Student: The target is the HTH-type transcriptional regulator MgrA: MKKYEELLVSLRQVIRAIDLYSKKLSKETGLTSPQLLVLQAIADHDNAMVKEVALTINLSSATITSILDRLEKRELVTRTRSLTDKRKVGISLTEKGKDIIKDSPTPLQEHFITRFESMEEWEQSQMLATMQRISSMMDAEDLDASPVLEVGQLHTHEHQ

The starting minibinder is: SSGLTPAQKVVELVKALILYIEVRFFYLGELKETSDKKKRAKIRRNMVDAYQHYIRRVKEILQ

Computed backbone of the complex, before any changes:
Amino acid sequence: MKKYEELLVSLRQVIRAIDLYSKKLSKETGLTSPQLLVLQAIADHDNAMVKEVALTINLSSATITSILDRLEKRELVTRTRSLTDKRKVGISLTEKGKDIIKDSPTPLQEHFITRFESMEEWEQSQMLATMQRISSMMDAEDLDASPVLEVGQLHTHEHQ
Amino acid sequence: SSGLTPAQKVVELVKALILYIEVRFFYLGELKETSDKKKRAKIRRNMVDAYQHYIRRVKEILQ
């Protein structure tokens, strides 16, 4: 197998790992991973505003609003207007929301971080250099900003 | 500018990638549950916004 084919297989394995984790999470909790992250952020900072949740998780406010709309529909969060500044809307967990996160699985990223931090410094630096090189070769600005990635197309490598 | 070590940059890049892919799965799930053309268009615009946010985060980490 040529080296570029081995590289593509490795990238597809990363996407598959994320997909498998997402399916397991959905089966166990009925929630997507971003929904759980938002619930956890609100648990850690009661009465937070959308902007504060967005900064904590590092997602856009539009994405956080979309996730909150779904969570509120499921009665996992409530939005309460501030009595002192009526332009501010605080977000809190319901009791149902608190129950769901009580036994939530460890995020996939924490599993990666633990293993990565146990690596020798030279291995960590080699991984960074490789990621920077790949990023440079795949600059989205040079690809005419087709901003929507078709992640589902990466699931075709499994034949058996 | 970032003040991140090489190791911290790898951590932040992997976190950003995983989070973006998971957000994309969330929006794809929303599309599967939504037949209204106006709501579907809103979801697609939000997917564009999520991608642009991810790209900005990558550029910030690599500076």

Every structure and binding effect here is inferred by computation, not observed.

The first mutant is F25K+Y27F+E30L. Binder F25 packs on target I18 and D19, Y27 hydrogen-bonds to target T63, and E30 forms a salt bridge with target R70. How does it compare with the start, our reference?

Tutor: It is a predicted loss. K25 finds no steady partner, F27 packs but cannot hydrogen-bond, and L30 has no charge for target R70. Any of these could contribute.

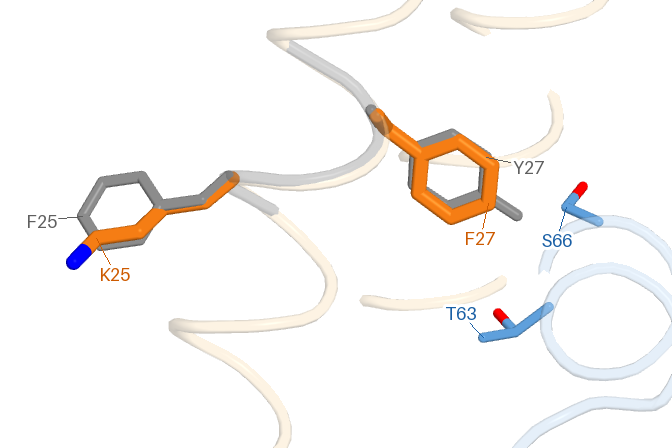
Y27F and F25K near target T63 and S66, with the old binder overlaid on the new pose, old side chains gray, new ones orange and target residues blue. Each close-up shows one of several predicted models, with close polar atoms joined by dashes; the text follows the consensus of the predictions, so the two can differ.

Student: What about L13D+E22D+E30M? L13 rests on target M131, E22 hydrogen-bonds to target S33, and E30 pairs with target R70.

Tutor: Another predicted loss. D22 keeps its bond and adds one to target S22, but D13 leaves the methionine and M30 merely packs. Aspartate probably suits that greasy patch poorly.

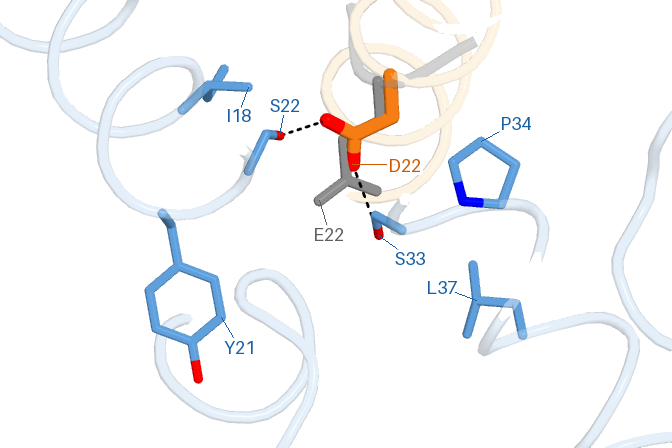
E22D beside target S22, S33 and P34.

Student: And L19Y+A50M+Y51F? L19 lies on target I57 and L59, A50 grazes target T63, and Y51 touches target A140.

Tutor: The prediction is essentially unchanged, so the reference stays. Y19 gives up target L59 but reaches L37 and hydrogen-bonds to Q109. M50 adds little, and F51 moves to target L143. These exchanges may cancel out.

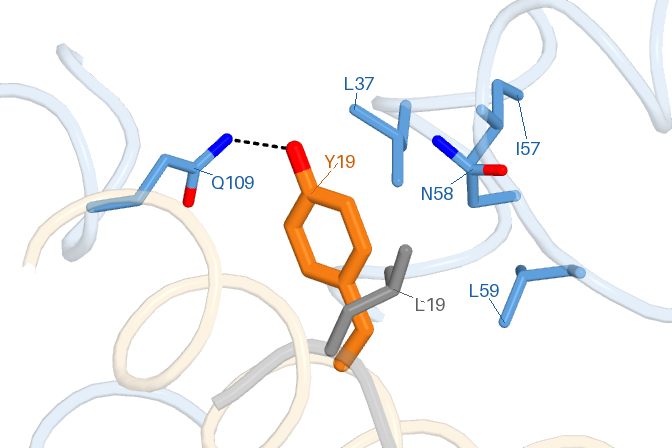
L19Y among target L37, I57, L59 and Q109.

Student: Next is F25L+D49N+L62M. F25 covers target I18 and D19, D49 hydrogen-bonds to target S60, and L62 meets target Q132.

Tutor: A large loss is predicted. L25 only skims the surface, and neither N49 nor M62 holds a contact. These substitutions look conservative, but each seems to spoil a local fit.

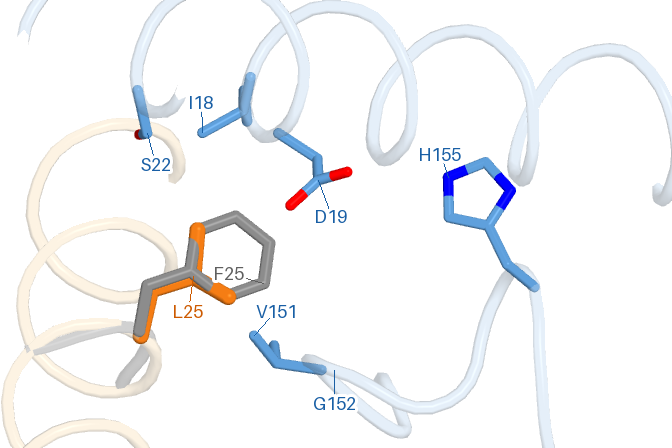
F25L near target I18, D19 and S22.

Student: How does K15R+N46D+L62S fare? K15 lies along target Q109 and I113, N46 hydrogen-bonds to target S66, and L62 touches target Q132.

Tutor: It gives a predicted loss. R15 keeps its packing and adds a salt bridge to target E110, but D46 and S62 let go of their partners, which may outweigh the new bridge.

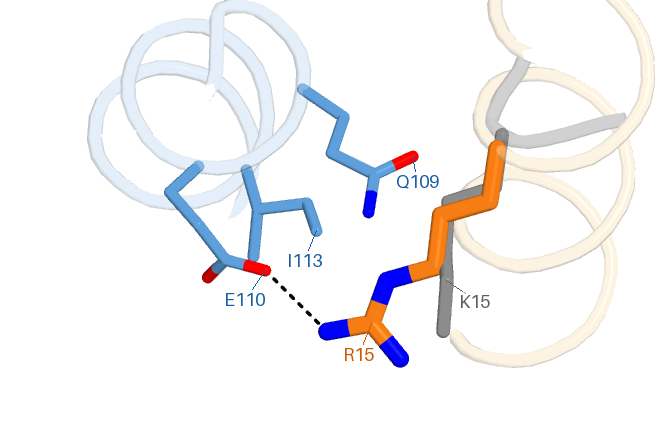
K15R with target Q109, E110 and I113.

Student: What of V14I+F25K+Y51F? Binder V14 contacts target F112 and M131, F25 target I18 and D19, and Y51 target A140.

Tutor: The model predicts a loss. I14 retains only target F112, and F51 shifts to target L143 and D144. K25 now forms a salt bridge with target D19, though this may be a poor substitute for the ring's packing.

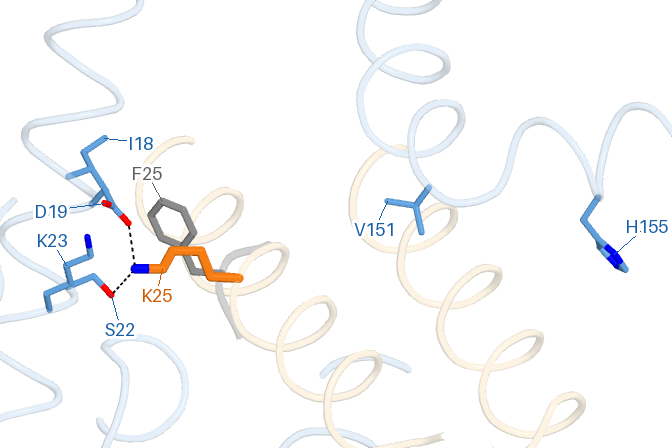
F25K near target I18, D19 and K23.

Student: Then V14L+I21V+H53N? Binder V14 sits against target F112 and M131, and I21 against target I18. H53 packs along target N58, L59 and S60, hydrogen-bonding to N58.

Tutor: Again, a predicted loss. L14 drops target M131, while V21 keeps its partner. N53 preserves a bond to the backbone of target N58 but no longer packs on it, so this loop may prefer a ring.

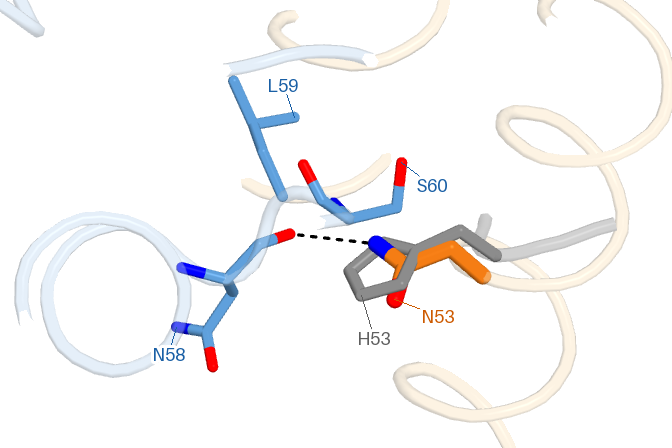
H53N against target N58, L59 and S60.

Student: Consider A7L+L19V+N46G. A7 faces target F116 and Q124, L19 spans target I57 and L59, and N46 bonds to target S66.

Tutor: The predicted loss is large. L7 finds no new partners, V19 falls short of target I57, and G46 has no side chain to offer. Extra bulk at 7 may crowd the interface, and glycine may loosen the second helix.

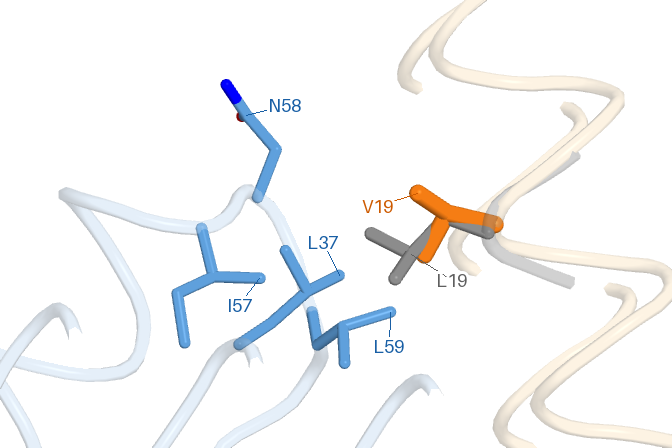
L19V near target I57 and L59.

Student: And R24M+F25Y+V58E? R24 brushes target V148, F25 packs on target I18 and D19, and V58 grazes target S135.

Tutor: That brings a large predicted loss. None of the new residues makes steady contact, and binder L13 and V14 leave target M131. The hydroxyl at 25 or the charge at 58 may be hard to accommodate.

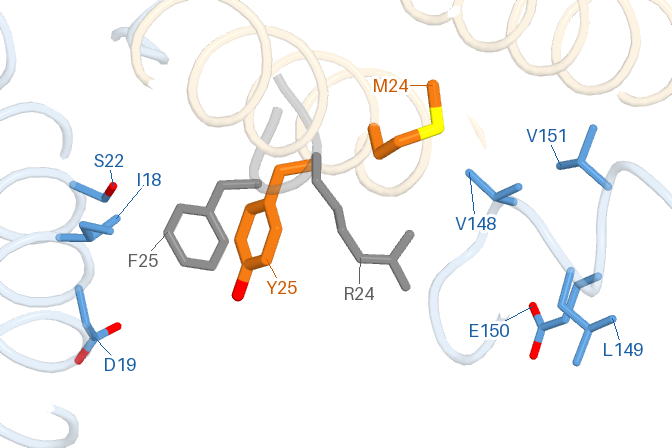
F25Y and R24M near target I18, D19 and V148.

Student: What happens with A7I+K9F+L19Y? A7 meets target F116 and Q124, K9 target L128, and L19 target I57 and L59.

Tutor: A large predicted loss. I7 and F9 keep the same partners, and Y19 again reaches target L37 and Q109. Since L19Y was tolerated earlier, suspicion falls on the other two, especially as both mutants that enlarge A7 fare badly.

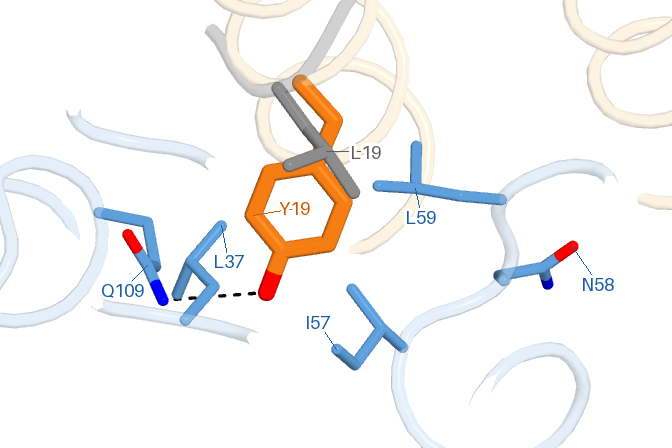
L19Y with target L37, I57, L59 and Q109.

Student: How about Y20F+N46L+H53F? Y20 has no steady target contact, N46 hydrogen-bonds to target S66, and H53 both bonds and packs at target N58.

Tutor: This is a predicted gain, and all three changes enter the reference. F20 still lacks a partner, L46 packs on target A62, and F53 covers target N58, L59 and S60. Binder F25 also shifts onto target S22, K23 and S26. Nonpolar packing apparently compensates for the lost hydrogen bonds, though no single change can take credit.

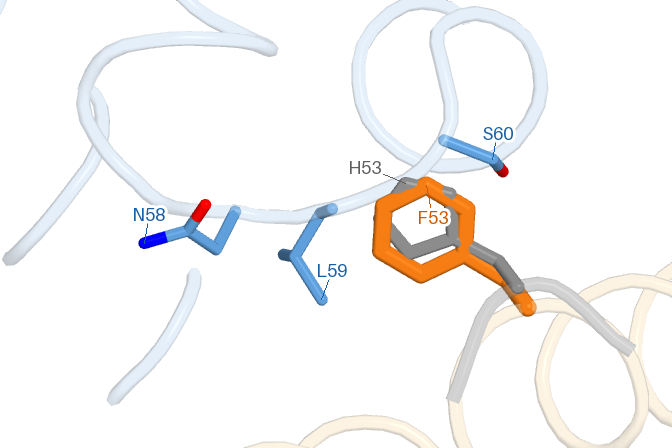
H53F against target N58, L59 and S60.

Student: From there, V14L+V23I+E33Y? Binder V14 touches target F112 and M131, V23 sits among target P34, L59 and T63, and E33 now only grazes target R70.

Tutor: The outcome is a large predicted loss. L14 keeps only target F112, I23 retains its partners, and Y33 has none. The binder shifts, and F25 leaves target S22 and K23, perhaps because the larger side chains cannot fit the old pose.

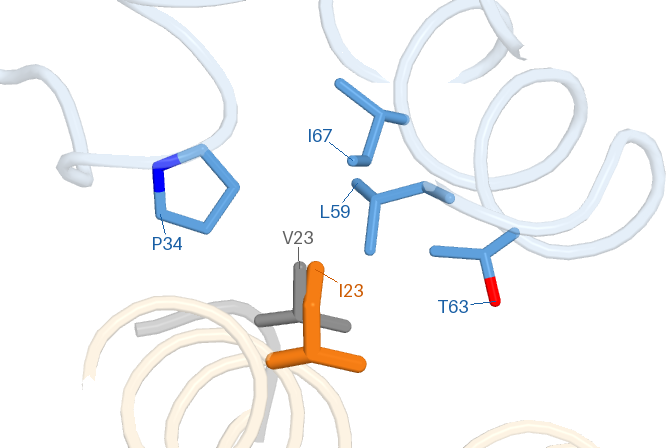
V23I among target P34, L59 and T63.

Student: And K15D+L17I+Y51H? K15 packs on target Q109 and I113, L17 skims target V14 and I18, and Y51 now rests on target V148.

Tutor: Here too the predicted loss is large. D15 and I17 hardly reach the target, and H51 loses its contact. Aspartate lacks lysine's long carbon chain, and histidine may be too polar for that site.

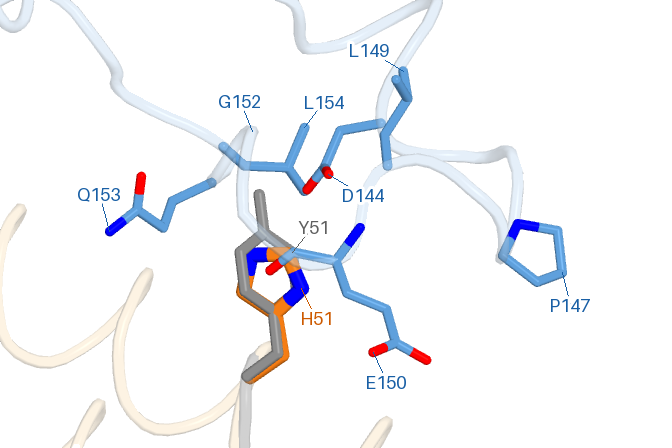
Y51H near target D144, P147 and L149.

Student: What about L19F+E22R+A50Y? L19 lies on target I57 and L59, E22 bonds to target S33, and A50 grazes target T63.

Tutor: A large loss is predicted, and the binder cannot be placed reliably, so contacts offer no explanation. Three bigger side chains and a reversed charge may simply not fit.

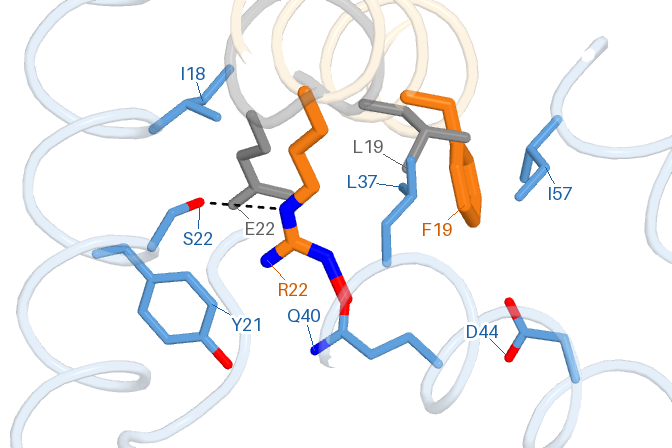
E22R and L19F near target S22, L37 and I57.

Student: Next, V10I+E12A+V14L. V10 packs on target F116, M127 and L128, E12 brushes target N58, and V14 contacts target F112 and M131.

Tutor: It comes out as a predicted loss. A12 has no partner, and I10 picks up target M131 while binder L13 and L14 lose it. Every mutant enlarging binder V14 has fallen behind, suggesting limited room.

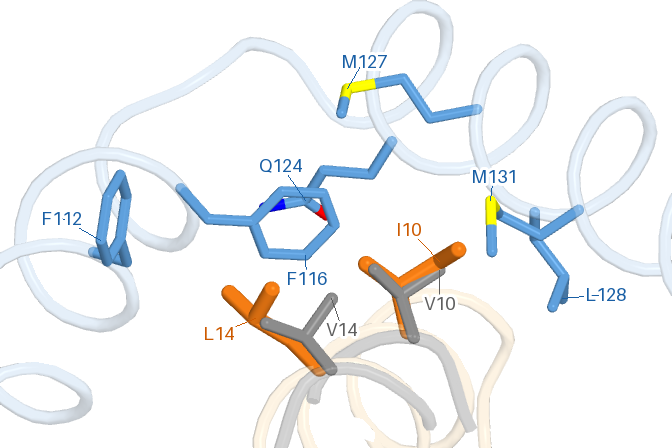
V10I and V14L against target F112, F116 and M131.

Student: And K15Q+F20M+D49T? K15 lies along target Q109 and I113, F20 has no steady partner, and D49 bonds to target S60.

Tutor: The model gives a large predicted loss. Q15 keeps only target Q109, while M20 and T49 hold no contacts. Position 15 may need lysine's reach, and threonine is a poor helix former.

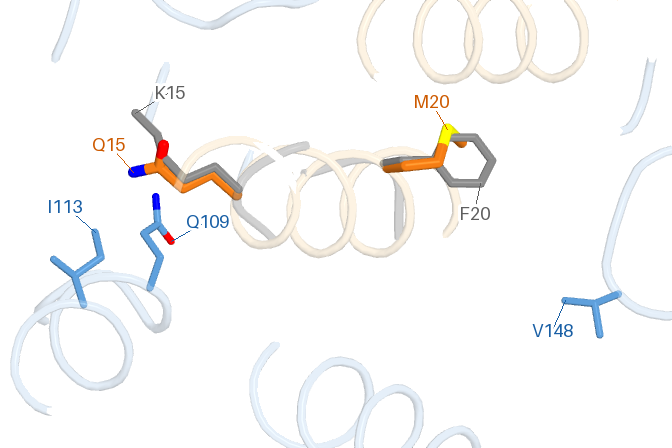
K15Q and F20M near target Q109, I113 and V148.

Student: How does V11I+Y51F+R57Q do? V11 packs on target I113 and F116, Y51 touches target V148, and R57 barely meets target N58.

Tutor: It earns a predicted gain, and all three changes join the reference. I11 keeps both partners, F51 adds target L143, and Q57 hydrogen-bonds to the backbone of target N58. Closer nonpolar packing and that bond may help, even though D49 loses its own bond. Y51F also appeared in mutants without a gain, so its share is uncertain.

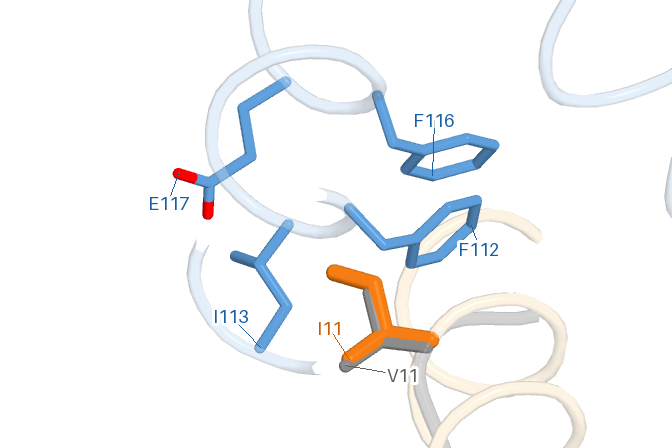
V11I beside target I113 and F116.

Student: And V10L+I18Y+R44Y? V10 now contacts target F116, M127, L128 and M131. Binder I18 packs on target I18, L108 and Q109, and R44 skims target L149 and E150.

Tutor: That is a large predicted loss. L10 and Y18 keep their partners and Y44 has none, while binder L13 leaves target M131, and M47 and V48 leave target L149. Crowding is plausible, but the contacts do not identify a culprit.

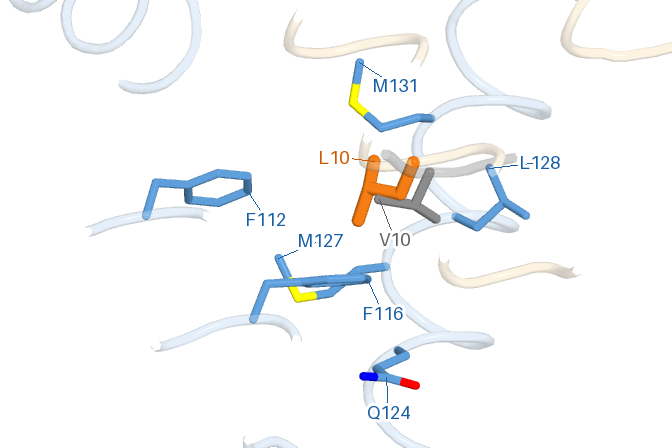
V10L among target F116, M127, L128 and M131.

Student: Which design is best overall?

Tutor: The one carrying Y20F+N46L+H53F and V11I+Y51F+R57Q, a predicted gain over the start with a confidently modelled interface: SSGLTPAQKVIELVKALILFIEVRFFYLGELKETSDKKKRAKIRRLMVDAFQFYIRQVKEILQ

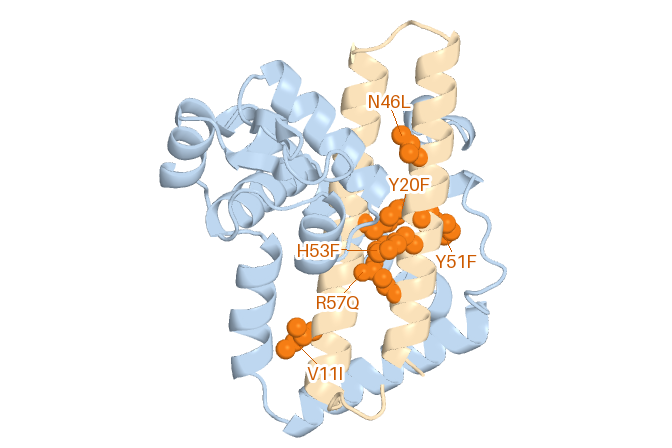
The final complex, with the target pale blue, the binder pale orange and side chains that differ from the start as orange spheres.

Student: So what does this target want?

Tutor: The predictions favor a snug nonpolar face on the first helix: small A7, compact V10 and V14, and I11, L13 and I18, against target L108, F112, I113, F116, L128 and M131. Binder K15 supplies a long chain across target Q109 and I113, while L19 and V23 meet target L59.

Farther along, they favor phenylalanine at 25 and 26, with polar anchors from E22, Y27 and E30 to target S33, T63 and R70 respectively. On the second helix, they favor F51 against target L143 and V148, F53 along the target's N58 to S60 loop, and Q57 bonding to that loop's backbone.

They disfavor extra bulk at 7, 10 and 14, acids at 13 and 15, and replacing F25, D49 or L62. Because the changes always came in threes, these preferences for individual positions remain inferences.